# Mutational analysis of a nanobody designed against a Methanospirillum plasmid stabilization system protein

Target, a plasmid stabilization system protein from Methanospirillum: MYTLHYSNHAKRALKNLDHQVGKRIYQILESIKENPRAHIEEMKRPKGAEILYKYRIGEYRVIMSLYDNELVVLVIDIGPRRIIYKKYGGKG

Starting nanobody, numbered sequentially along the chain: QVQLQESGGGLVQAGGSLRLSCAASGSTVSKNIMTWYRQAPGKQREWVATMFSAGLLKYASSVEGRFTLSRDNAKNTVYLQMNSLKPEDTAVYYCNLSKGFTDYWGQGTQVTVSS

This is the structural model for those sequences.
């Protein structure tokens, strides 16, 4: 079973969300950590960029790294779709 | 069976302090989302503060800086320390435990702040 860890940026994002939205996102992430690869998608990123994964929750995207040997999911960022794709996606 | 028992409410003068307790049985507070809500007469229940299982704390703007969440894992209890109390803090305070997508509620404890 994977353990979830939250970056400082992801923690701040959760604190800034509406309470109900933040709680819902947290609950969903806890539910998928048993088998994260069955739920998350590899994100299209610029050439040479680190591999990241996304999970879609309504208009929000959760950005994660996976460390399979350690059984860790690192939640890197949470935000609206447009903001997330501007930060992590791009023209290659 | 998950059960929650709130305690620590009472009558206090404005500017005073109270510490509310929520003792849980049938589920572990450190592994679940613990939330305090409050409901004043004639008003809708409002969110006060949340402790996520990873230890992240979040407060409603009306109480931030005055209220503090903590927990005692050995007693399986969450606390809400309420300082600088105001008459508008008068309400029944409810503890909530969210296990997965299921919510469990206590019966509530009355807090009354007199001017």
């Amino acid at each position: 079973m994977y353990t979830l860890h939250y970056s400082n940026h992801a923690k701040r994002a959760l604190k800034n969300l509406d309470h109900q939205v933040g709680k819902r996102i947290y609950q969903i992430l806890e539910s998928i950590k048993e088998n994260p690869r069955a739920h998350i998608e590899e994100m299209k990123r610029p050439k040479g960029a680190e591999i990241l994964y996304k999970y879609r929750i309504g208009e929000y995207r959760v950005i994660m790294s996976l460390y399979d040997n350690e059984l860790v999911v690192l939640v890197i960022d949470i935000g609206p779709r447009r903001i997330i794709y501007k930060k992590y996606g791009g023209k290659g | 069976q998950v059960q929650l028992q709130e305690s620590g409410g009472g009558l206090v003068q404005a500017g005073g302090s109270l510490r509310l307790s929520c003792a849980a049985s049938g589920s572990t507070v450190s592994k679940n989302i613990m939330t305090w809500y409050r409901q004043a007469p004639g008003k809708q229940r409002e969110w006060v503060a949340t402790m996520f299982s990873a230890g992240l704390l979040k407060y409603a703007s009306s109480v931030e800086g005055r209220f503090t969440l903590s927990r005692d894992n050995a007693k399986n209890t969450v606390y809400l320390q309420m300082n600088s109390l105001k008459p508008e803090d008068t309400a029944v305070y409810y503890c909530n435990l969210s296990k997965g997508f299921t919510d469990y509620w206590g019966q509530g404890t009355q807090v009354t702040v007199s001017s």

All structures and effects on binding described here are computational predictions, not measurements.

## 1. Mutant I33L

In essence, I33L pushes predicted binding sharply downward. In the starting nanobody, which is the first working design, I33 of CDR1 packs against target K23, Y26 and Q27. The mutant cannot be placed reliably on the target. Since leucine is similarly hydrophobic, isoleucine's branching close to the backbone probably matters.

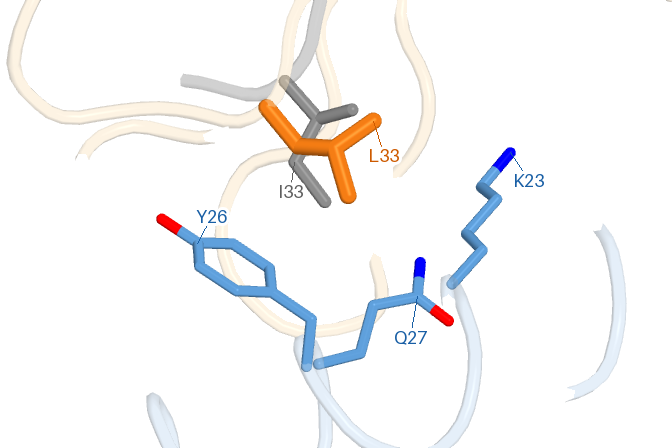
I33L beside target K23, Y26 and Q27, with the old side chain gray, the new one orange and target residues blue. Each close-up shows one of several predicted models, with close polar atoms joined by dashes; the description keeps to bonds found in a majority of the models.

## 2. Mutant I33L+L57I+S98K

For I33L+L57I+S98K, the computed verdict is much worse, with no dependable pose. L57 in CDR2 only grazes target K15, whereas S98 in CDR3 hydrogen-bonds to target K23, which a lysine could repel. I33L is damaging alone, however, so the other two mutations cannot be judged.

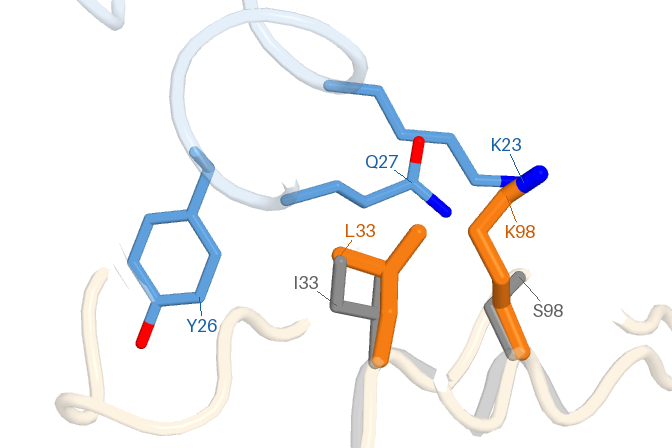
I33L and S98K laid onto the earlier pose, with target K23, Y26 and Q27.

## 3. Mutant G100L

The G100L mutant is assessed next, and its predicted binding is far weaker than the working design's. The backbone of G100 in CDR3 hydrogen-bonds to target Q27. Leucine leaves the binding mode uncertain, perhaps because this close approach needs glycine's small size or flexibility.

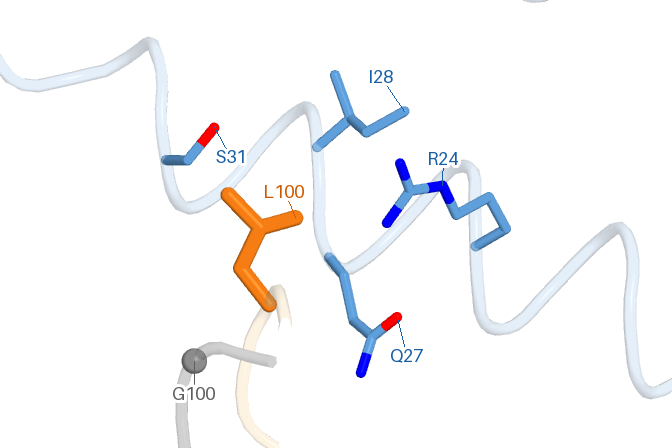
G100L with target R24, Q27, I28 and S31.

## 4. Mutant L56D

With L56D, the modelled association deteriorates severely. L56 in CDR2 rests against target L14 and K15, and no credible complex emerges with aspartate. The cost of placing a charge against L14 plausibly outweighs any attraction to the lysine.

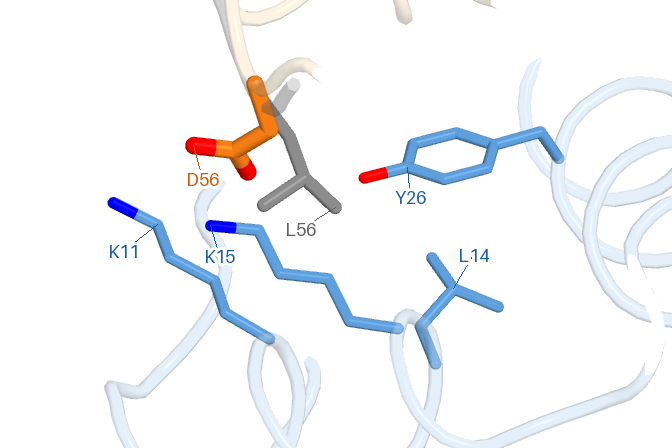
L56D with target K11, L14, K15 and Y26.

## 5. Mutant L56T

The nanobody bearing L56T is predicted to bind much less well than the working design, and its placement is unresolved. Threonine is uncharged but small and polar, which suggests that the patch at target L14 and K15 needs a hydrophobic partner.

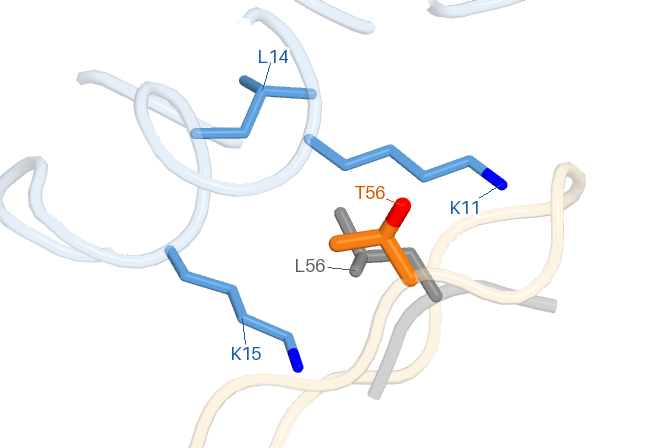
L56T with target K11, L14 and K15.

## 6. Mutant T28I

The model suggests that T28I leaves affinity about where it was. Neither threonine nor isoleucine at this CDR1 position makes lasting contact with the target, so the added hydrophobic surface has no evident partner. The mutation is not retained.

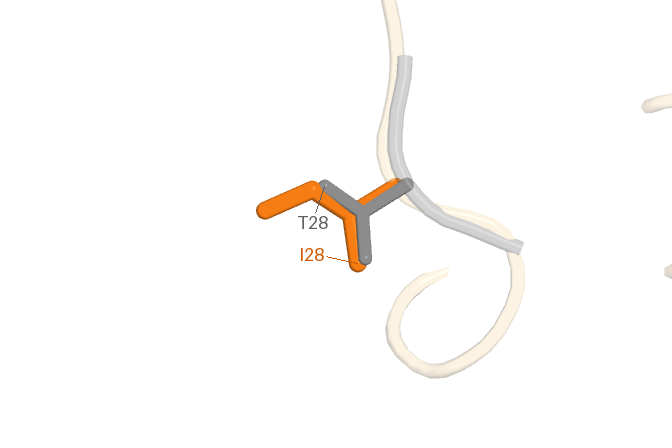
T28I, with no target residue close enough to be drawn.

## 7. Mutant N96M

Put simply, N96M lowers predicted binding. N96 in CDR3 only brushes target K23, yet methionine gives no trustworthy pose. So marginal a contact does not explain the loss, although a longer, nonpolar side chain may disturb the surroundings of that lysine.

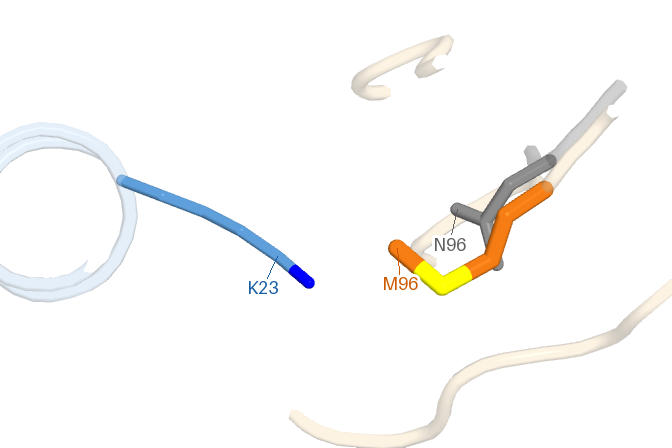
N96M with target K23.

## 8. Mutant S98A

For S98A, the computational call is far worse. Alanine lacks the hydroxyl through which binder S98 hydrogen-bonds to target K23, and the complex is no longer well defined. The size of the effect suggests that this polar contact is important.

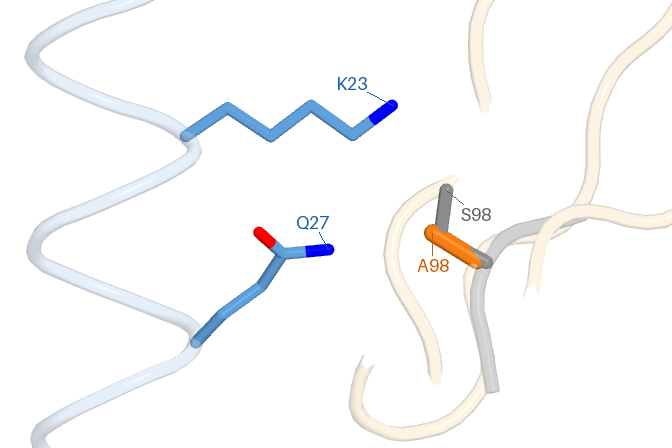
S98A with target K23 and Q27.

## 9. Mutant F52L+S53R+L57Y

Next comes F52L+S53R+L57Y, whose modelled binding falls far below the working design's. In CDR2, F52 lies against target K23 and Y26, S53 hydrogen-bonds to Y26 through both backbone and side chain, and L57 lightly touches K15. No reliable pose is found. Losing the aromatic ring or adding a bulky arginine could be responsible, but the effects cannot be separated.

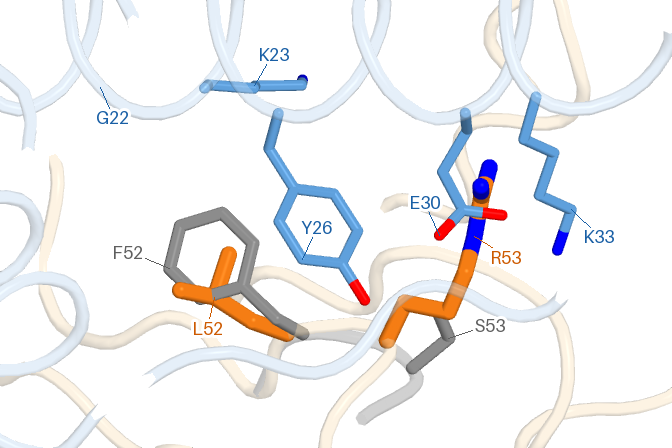
F52L and S53R laid onto the earlier pose, with target G22, K23, Y26, E30 and K33.

## 10. Mutant T50I+N96M+D103N

With T50I+N96M+D103N, the predicted association weakens greatly and the pose becomes uncertain. Isoleucine cannot supply the hydrogen bond from T50 in CDR2 to target H19, and asparagine cannot form the salt bridge from D103 in CDR3 to target K23. Both losses may matter, but N96M is already unfavorable alone, and neither is tested separately.

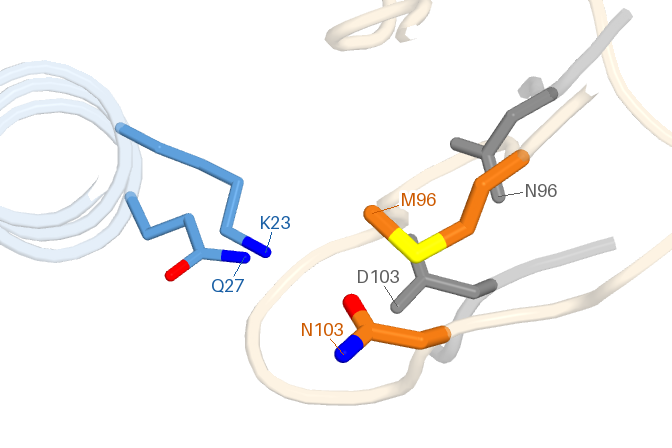
D103N and N96M with target K23 and Q27.

## 11. Mutant L56V

The nanobody carrying L56V is expected to bind about as well as the working design. Valine keeps leucine's packing on target L14 and K15 and adds K11. Elsewhere, binder F52, A54 and K58 gain contact with target L14, Y6 and H19 respectively, while framework W47 loses its hydrogen bond to H19.

Valine resembles threonine in shape, so their contrast points to a need for nonpolar character at position 56. The starting sequence remains the working design.

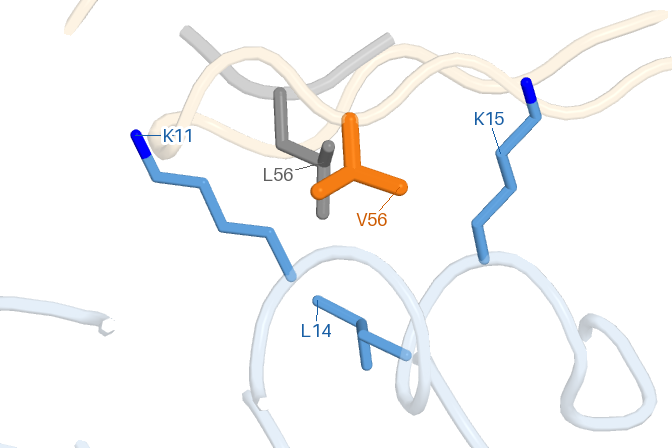
L56V with target K11, L14 and K15.

## 12. Mutant F101L

The model suggests that F101L leaves affinity far lower than before. F101 in CDR3 lies across the helical residues Q27, I28 and S31 of the target. Leucine yields no convincing pose, so hydrophobicity alone appears insufficient here.

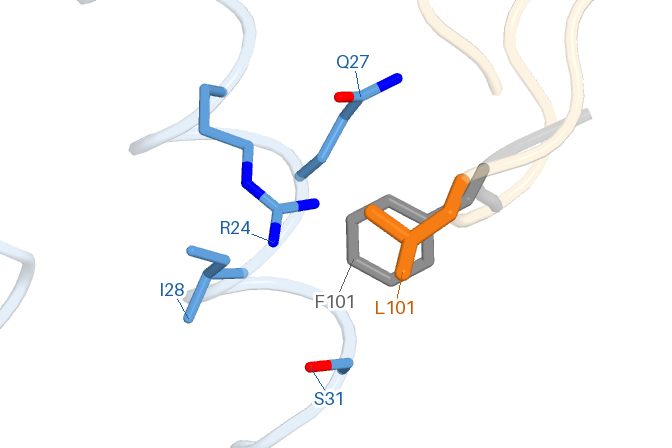
F101L with target R24, Q27, I28 and S31.

## 13. Mutant F101V

F101V drives computed binding steeply down, without a settled binding mode. Valine is much shorter than phenylalanine and probably cannot span the target surface from Q27 to S31.

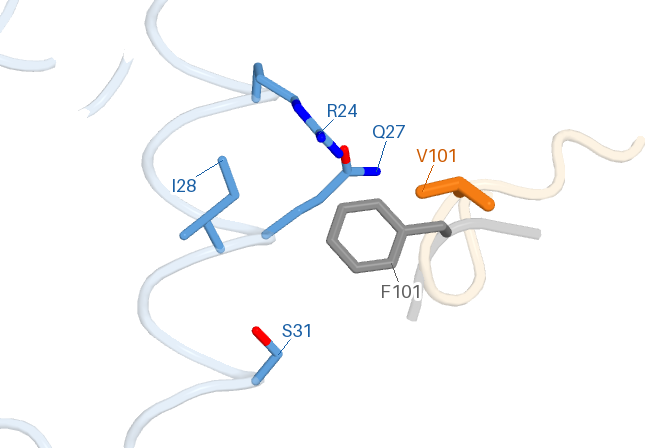
F101V with target R24, Q27, I28 and S31.

## 14. Mutant F101I

For F101I, the prediction is again much worse, and the nanobody cannot be positioned with confidence. Three aliphatic replacements behave alike, implying that the patch around target I28 favors the size or flat face of an aromatic ring.

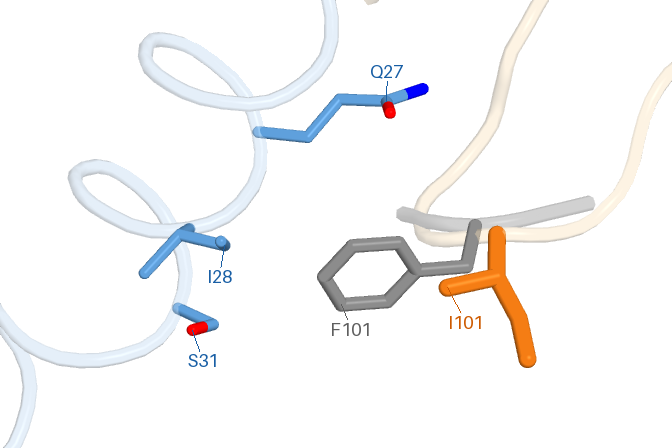
F101I with target Q27, I28 and S31.

## 15. Mutant S53D+L56F+K58R

The S53D+L56F+K58R mutant, altered entirely within CDR2, has stronger predicted binding and becomes the working design. F56 packs against target L14 and Y26, where leucine met L14 and K15, consistent with a hydrophobic preference. K58 lay against target K15 and hydrogen-bonded to the backbone of L17. R58 bonds to the backbones of L14, K15 and L17 and packs against K15 and H19.

D53 keeps a side-chain hydrogen bond to target Y26, but loses the backbone bond and sits near the like-charged E30. No single mutation can be credited with the gain.

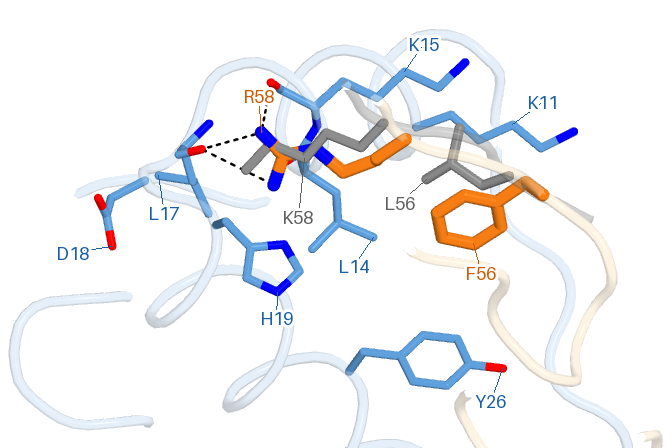
K58R and L56F with target K11, L14, K15, L17, D18, H19 and Y26.

## 16. Mutant R58N

With R58N, the modelled association improves, and the mutation is carried forward. Asparagine gives up arginine's hydrogen bonds to the target backbone and its packing on H19, keeping only the contact with K15. The contacts therefore do not explain the gain, though removing a positive charge beside K15 may help.

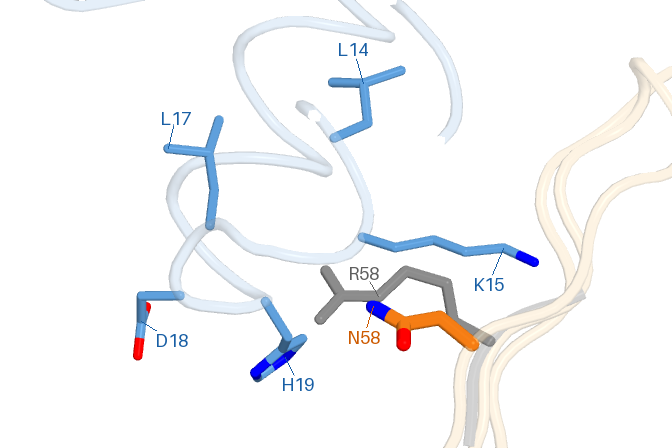
R58N with target L14, K15, L17, D18 and H19.

## 17. Mutant G55S

The nanobody bearing G55S is predicted to bind better than the working design and replaces it. G55 in CDR2 has no persistent target contact, whereas S55 hydrogen-bonds through its backbone to target K11. Binder D53 meanwhile loses its contacts with target Y26 and its proximity to E30. The new bond, reduced repulsion or both may account for the improvement.

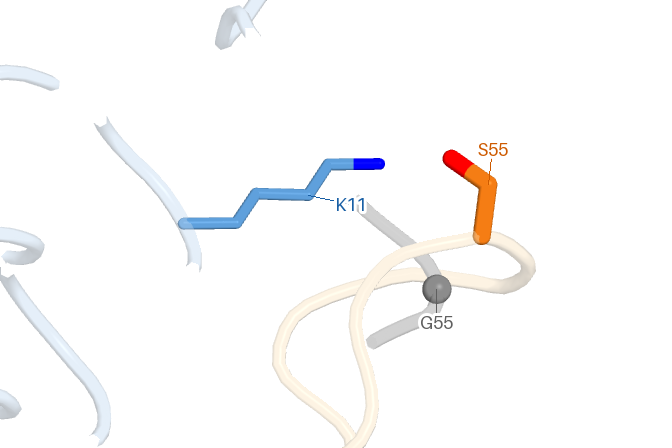
G55S with target K11.

## 18. Mutant F52Y

The model suggests that F52Y raises affinity, and it too is retained. Tyrosine preserves the ring's packing against target K23 and Y26 and forms a hydrogen bond to the backbone of K23, while the bond from phenylalanine's backbone to Y26 is no longer seen. Binder T50 also stops packing against target H19. The added hydroxyl probably helps by anchoring a ring that already fits.

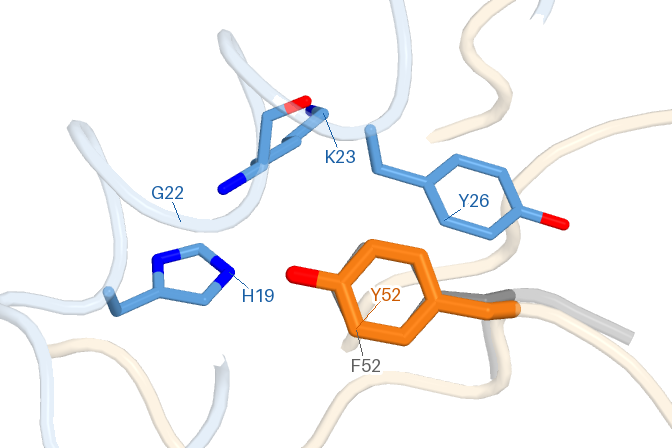
F52Y with target H19, G22, K23 and Y26.

## The final design and what the target favors

The best design carries F52Y+S53D+G55S+L56F+R58N relative to the successive working designs, with N58 replacing the original lysine, so every change lies in CDR2. Its interface is modelled with confidence, and its predicted binding is far stronger than at the start.

Final sequence: QVQLQESGGGLVQAGGSLRLSCAASGSTVSKNIMTWYRQAPGKQREWVATMYDASFLNYASSVEGRFTLSRDNAKNTVYLQMNSLKPEDTAVYYCNLSKGFTDYWGQGTQVTVSS

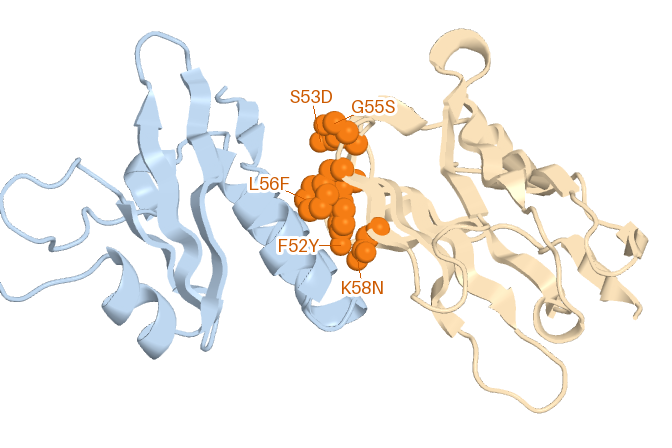
The final complex, with the target pale blue, the binder pale orange and side chains that differ from the start as orange spheres.

The predictions favor a binder that covers the target's helical surface with well-fitted nonpolar side chains. Position 101 needs phenylalanine's ring against target R24, Q27, I28 and S31, and position 33 prefers isoleucine to leucine against K23, Y26 and Q27. Position 52 does best with tyrosine against K23 and Y26. Position 56 needs a hydrophobic residue, and the final phenylalanine reaches target Y6, K11, L14, K15 and Y26.

Polar contacts complete the modelled interface. Binder S98 and D103 engage target K23, W47 and T50 hydrogen-bond to H19, and the backbones of G100 and L57 bond to Q27 and K15 respectively. Serine is favored at 55, where both backbone and side chain finally bond to target K11, and asparagine is preferred to arginine at 58.

The predictions argue against aliphatic residues at 101, small polar or acidic residues at 56, bulk at 100, methionine at 96 and loss of the hydroxyl at 98.